# Mutating a minibinder against a SlyX family protein

The target was a SlyX family protein from Betaproteobacteria.

Target sequence: MESRLTELEVKLNLAEDAIDALNHTLFRQQQQIDLLQAQMRELYRQSQTTDSTDAAEALNQPADPRAEIPPHY

Starting binder sequence: SPQLALILLRIAGIQLDTIETLLKIRLKRLEVEYEQGDEEVEEEIRGTERSLRGTQRASRAVKRAYDAIEAAAN

The two are predicted to dock like this:
């Protein structure tokens, strides 16, 4: 009885630790996915600018506020 | 293009980070089983350790490639 209860307590702690580790990884993954989406949007924007005439005349423009628009799922 | 290479390397890094986490979880479980007297898991522990070291080496290589390409592009 006690030995089996102790074994179950050890397994529960391992499961809780695994869940914590996976949650930490999921938070890192979400941050990396957000960065990935921003990099993909910028790559797509650059390909359209390269296909049209060089926009070198667009000097010193203010920072693009589109970074404040949240991506949608 | 360097931007495409950075995107692909970030994807690889995400995958390797997940694999590393899962291997660490598996290794912890195996080590508890070994300490509880199941010596038959020793070969599984060695195999999991090898996979973890290989994953960590790959992660470092991906990060180095990412940093090098980013620095050359900027």

All structures and binding outcomes described here were predicted by computation, and none was measured in an experiment.

## 1. I7V

In the binder's first helix, I7 lay against target L36, Q39, M40 and L43. Shortening it to valine was predicted to be neutral, and the starting design was retained. V7 lost touch with L43 but kept the other neighbours, which apparently sufficed.

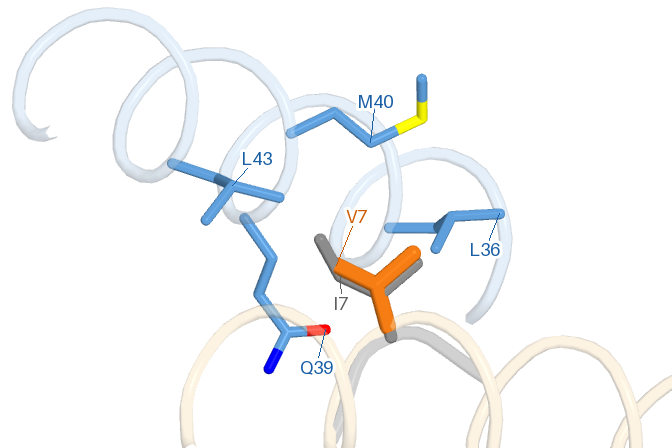
Binder mutation I7V beside target L36, Q39, M40 and L43, with the old side chain gray, the new one orange and target residues blue. Here and below, any dashes link polar atoms that lie close in one sampled model; the text goes by what most predictions agree on, which may be fewer bonds.

## 2. I14A+I25V

Further along that helix, I14 rested on target Q29 and Q32, and I25 on target A18, A21 and L22. Computed binding went down when both were shortened, and the pair was discarded. The mutant could not be placed reliably on the target. Lost nonpolar surface is a plausible cause, although neither mutation can be blamed individually.

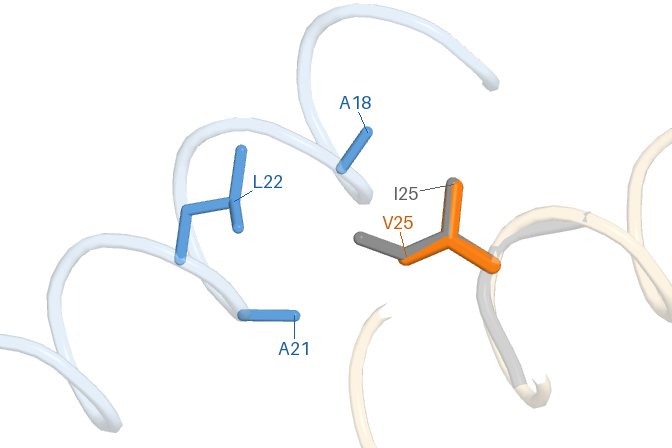
I25V overlaid on the earlier pose, with target A18, A21 and L22.

## 3. I14N

Here only I14, the neighbour of target Q29 and Q32, was replaced. The mutant was less likely to bind, by the model, and was dropped. Its position on the target was uncertain. Asparagine can hydrogen-bond to glutamine, but this site probably needs a nonpolar group against the glutamines' carbon stems.

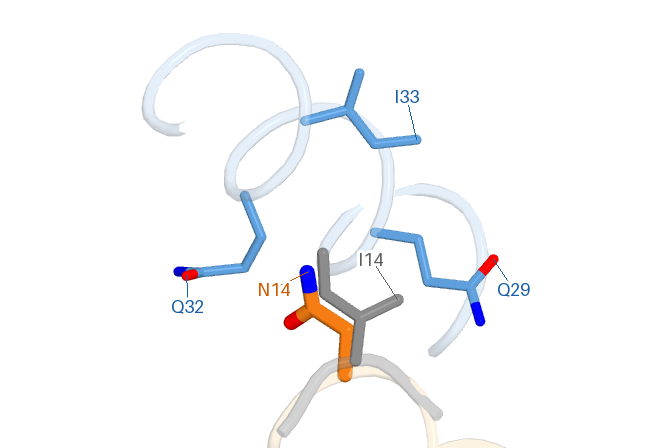
I14N overlaid on the earlier pose, with target Q29, Q32 and I33.

## 4. Q3W

Near the binder's N-terminus, Q3 only grazed target L43 and Q46. Tryptophan was predicted to destabilize the complex, so glutamine stayed. No dependable binding geometry emerged, and the slight original contacts do not explain why.

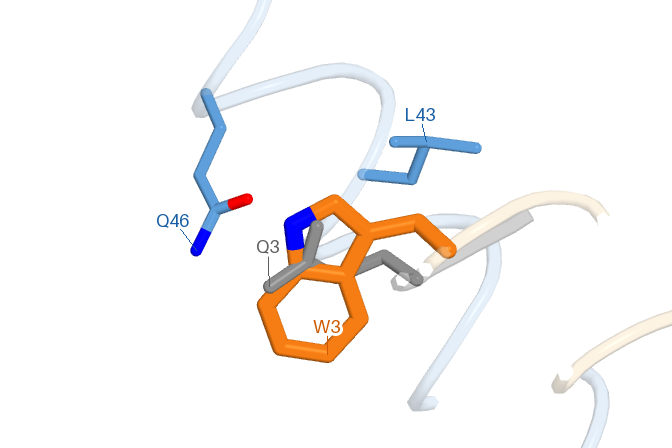
Q3W overlaid on the earlier pose, with target L43 and Q46.

## 5. Q15P

Binder Q15, in the first helix, had no consistent contact with the target. With proline there, computed binding went up sharply, and this mutant became the best design so far. P15 had no regular partner either, so contacts do not account for the gain. Proline lacks a backbone amide hydrogen and often bends helices, so it may have altered how neighbouring residues were presented.

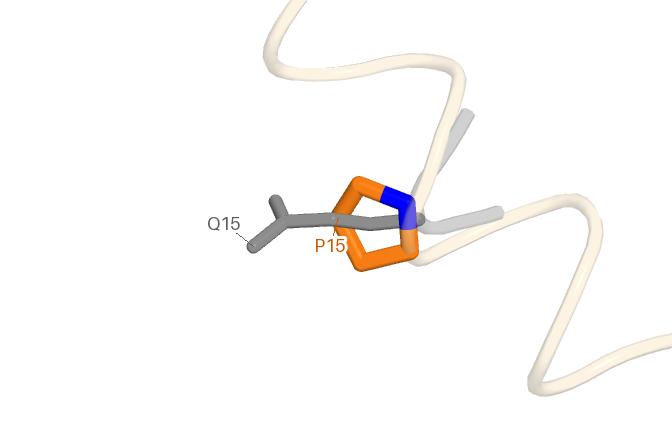
Q15P in the binder, with no target residue close enough to be drawn.

## 6. T18L

T18, in the middle of the binder's first helix, hydrogen-bonded to target Q29. The modelled interface improved with leucine, and T18L was carried forward alongside Q15P. L18 merely brushed target L22, T25 and Q29, but binder R10 gained packing against target Q32, and the backbone of binder I14 formed a hydrogen bond to Q29. The benefit may have come from this resettling, helped by leucine's greater preference for helices.

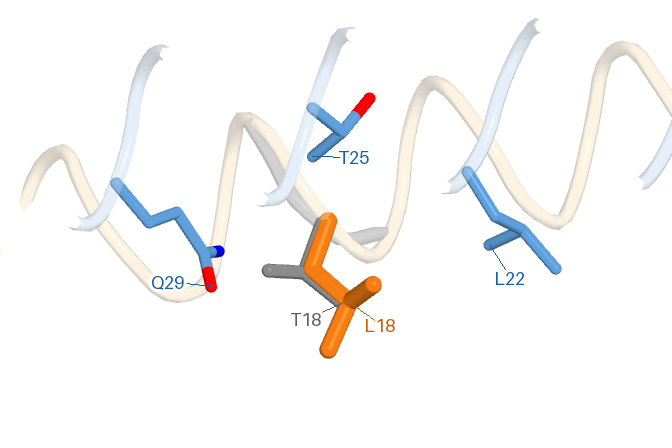
T18L with target L22, T25 and Q29.

## 7. K28R

In the best design so far, binder K28 formed a salt bridge with target D17. Arginine, which keeps the positive charge, left computed binding essentially unchanged and was not adopted. The new side chain lay against target L14 instead, while binder R10 lost its packing on target Q32. The salt bridge therefore seemed dispensable.

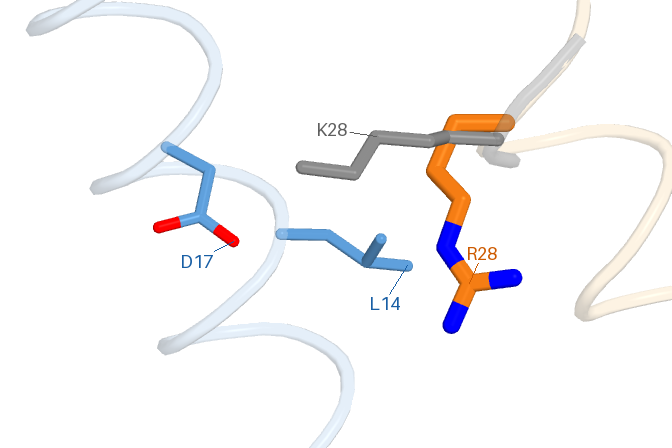
K28R with target L14 and D17.

## 8. I25F

Binder I25 was now nestled against target A18 and L22. Phenylalanine was predicted to be strongly deleterious and was rejected. The model found no convincing arrangement of the complex. A small target residue such as A18 lets helices approach closely, and a rigid aromatic ring may not have fitted between them.

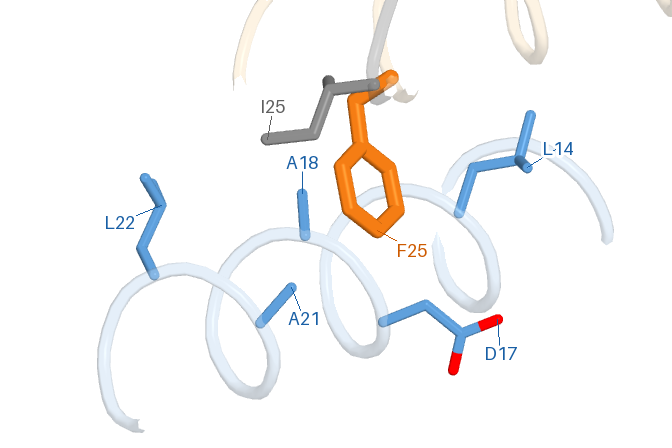
I25F with target L14, D17, A18, A21 and L22.

## 9. R10E

Binder R10 hydrogen-bonded to target Q32 and Q39 and lay along Q32, L35 and L36. On reversal of its charge, the modelled interface deteriorated severely, so arginine remained. The mutant had no well-defined placement. Glutamate is shorter and cannot donate arginine's hydrogen bonds, and it probably brought a charge too close to the target's leucines.

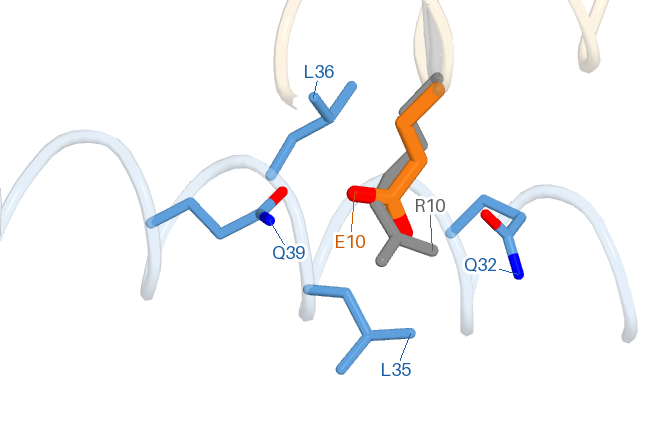
R10E overlaid on the earlier pose, with target Q32, L35, L36 and Q39.

## 10. Y66K

From the binder's second helix, Y66 made a hydrogen bond to target Q39. Lysine lowered computed binding and was not kept. K66 made no lasting contact with the target. Although lysine can donate hydrogen bonds, its flexible chain presumably could not hold a polar group in place as the tyrosine ring did.

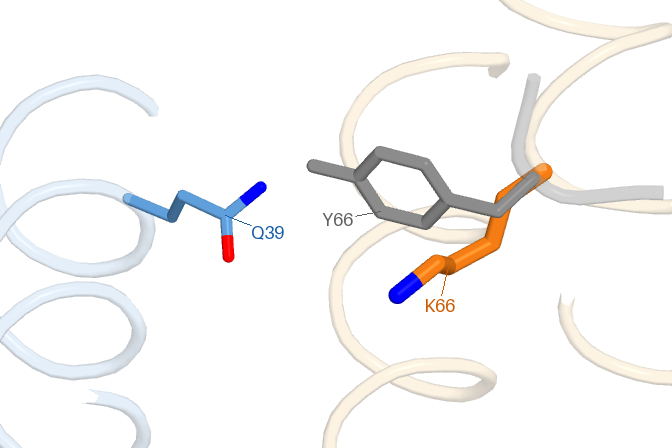
Y66K with target Q39.

## 11. I7V+R10L

Binder I7 touched target L36, Q39, M40 and L43, while R10 hydrogen-bonded to Q32 and Q39 and packed against Q32, L35 and L36. Together the mutations were predicted to be neutral, and the best design so far stood.

V7 contacted target Q39, M40 and L43, and L10 covered L35, L36 and Q39. Binder Q3 also gained hydrogen bonding to target Q39, including its backbone, and contact with target E42. Leucine's packing and these new interactions may have offset the loss of arginine's hydrogen bonds, though R10L was not tested alone.

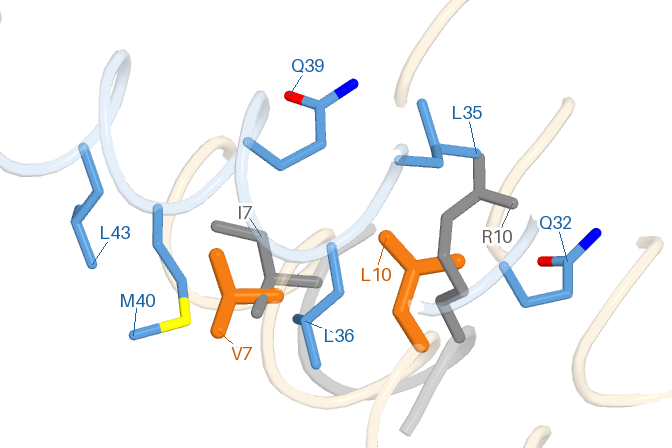
I7V+R10L with target Q32, L35, L36, Q39, M40 and L43.

## 12. D17L+K28R

Both of these first-helix residues formed salt bridges, binder D17 with target R28 and binder K28 with target D17. The double mutation was predicted to stabilize the complex, and it joined Q15P+T18L in the best design so far.

L17 packed against target R28 and Q29, binder R28 only skimmed target L14, and binder I14 now reached target I33. Binder R10 lost its packing on target Q32. Since K28R alone had been neutral, D17L was the likelier source of the gain. Covering the carbon stems of arginine and glutamine may be worth more here than an ion pair that competes with water.

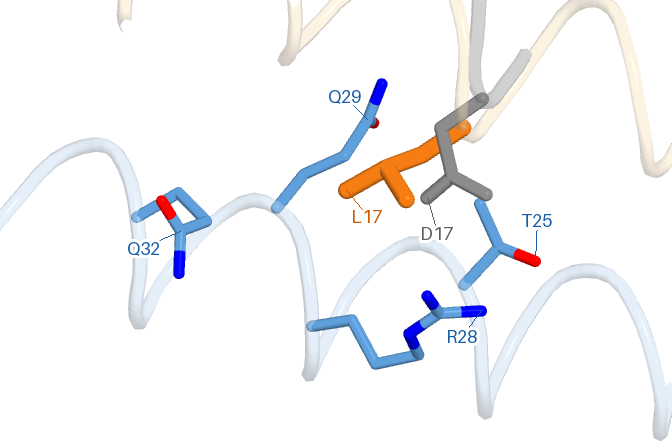
D17L with target T25, R28, Q29 and Q32.

## 13. Q3W

Tryptophan was tried in the updated binder, where Q3 still made only glancing contact with target L43 and Q46. Computed binding fell steeply, and the mutant was set aside. As before, the model could not settle on a complex. The contacts offered no explanation, although both results suggested that this position tolerates a large ring poorly.

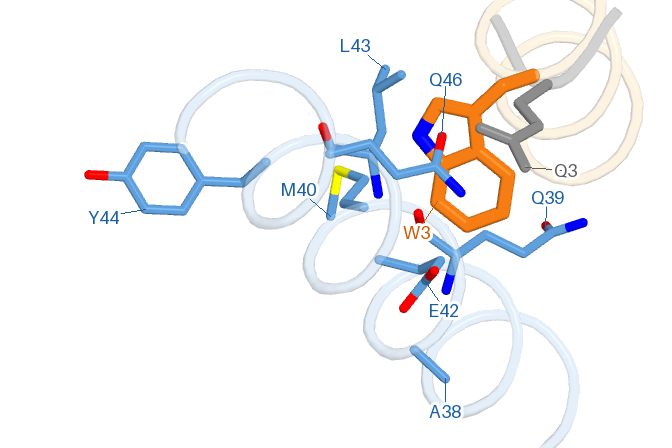
Q3W overlaid on the earlier pose, with nearby target residues including Q39, E42, L43 and Q46.

## 14. R10V

Binder R10 still hydrogen-bonded to target Q32 and Q39 and rested on L35 and L36. With valine the binder was much less likely to bind, by the model, and the mutation was rejected. No trustworthy pose was obtained. Given that leucine had been tolerated alongside I7V, valine may have been too short to substitute packing for the lost hydrogen bonds.

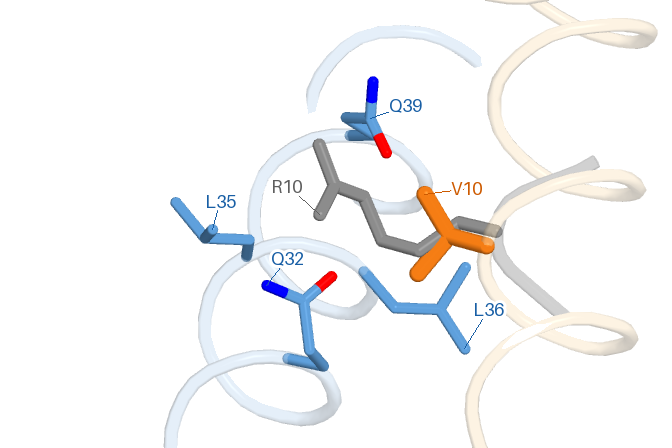
R10V overlaid on the earlier pose, with target Q32, L35, L36 and Q39.

## 15. R10T

Threonine next replaced the same arginine, which spanned target Q32, L35, L36 and Q39. It was predicted to destabilize the complex greatly and was not retained. The binder's placement was again unresolved. Threonine resembles valine in shape, and its hydroxyl probably lay too near the backbone to reach the glutamines. Both residues also branch at the β-carbon, which is unfavorable in a helix.

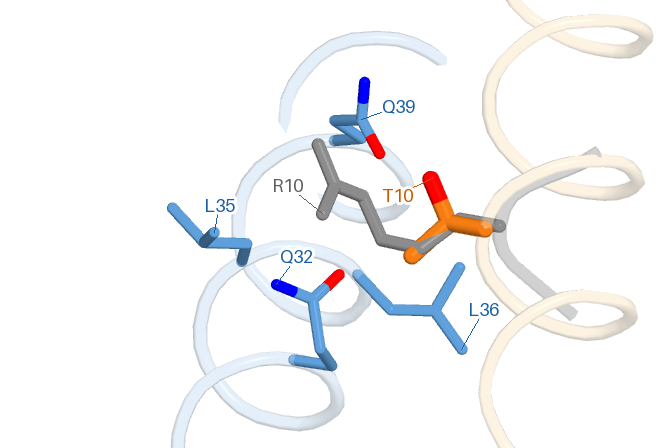
R10T overlaid on the earlier pose, with target Q32, L35, L36 and Q39.

## 16. Y66I

Binder Y66 had kept its hydrogen bond to target Q39. The modelled interface deteriorated markedly with isoleucine, so tyrosine stayed. The mutant could not be positioned with confidence. Isoleucine has no hydrogen-bonding side chain, and together with Y66K this suggested a need for both tyrosine's rigid reach and its hydroxyl.

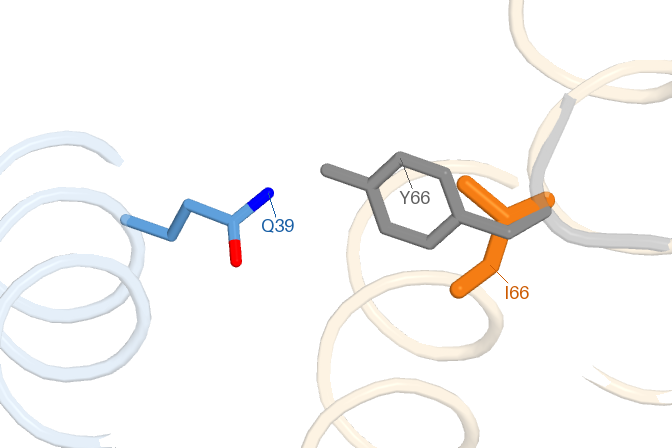
Y66I overlaid on the earlier pose, with target Q39.

## The final design

The best design overall came from mutant 12 and carried Q15P+D17L+T18L+K28R. Its interface was modelled with confidence, and its computed binding was far above that of the starting design.

Final binder sequence: SPQLALILLRIAGIPLLLIETLLKIRLRRLEVEYEQGDEEVEEEIRGTERSLRGTQRASRAVKRAYDAIEAAAN

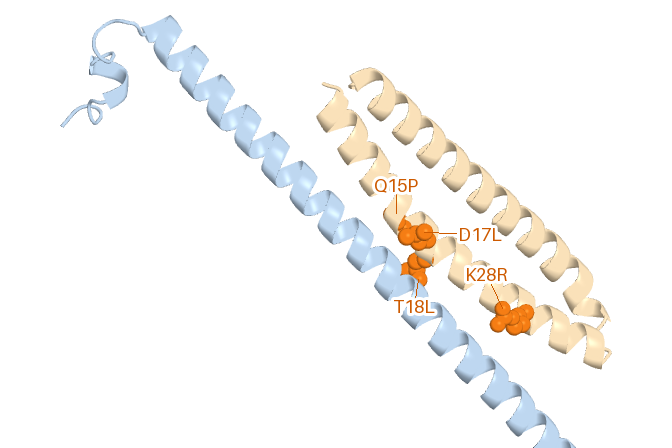
The whole final complex, with the target pale blue, the binder pale orange and the side chains that differ from the start as orange spheres.

## What the predictions favor for this target

The predictions favored a binder helix laying mostly aliphatic side chains along the helical target from L14 to L43. Binder I7, or valine in its place, covered the region around target M40. Binder I14 met target Q29, Q32 and I33, L17 met R28 and Q29, and I25 fitted against A18 and L22. Binder I11 on target L36, T21 hydrogen-bonded to target T25, and V32 on target L14 also contributed contacts but were never varied.

The favored polar anchors were binder R10, reaching target Q32 and Q39 across L35 and L36, and Y66, also bonded to Q39. Leucine was the only tolerated alternative at position 10, and only tested with I7V. The salt bridges at binder positions 17 and 28 were expendable, and leucine was preferred to threonine at 18. Proline at 15 gave the only large predicted gain, without a contact to explain it, so it may not transfer to other binders.

The predictions argued against tryptophan at binder position 3, glutamate or short β-branched residues at 10, asparagine at 14, phenylalanine at 25, shortening 14 and 25 together, and lysine or isoleucine at 66.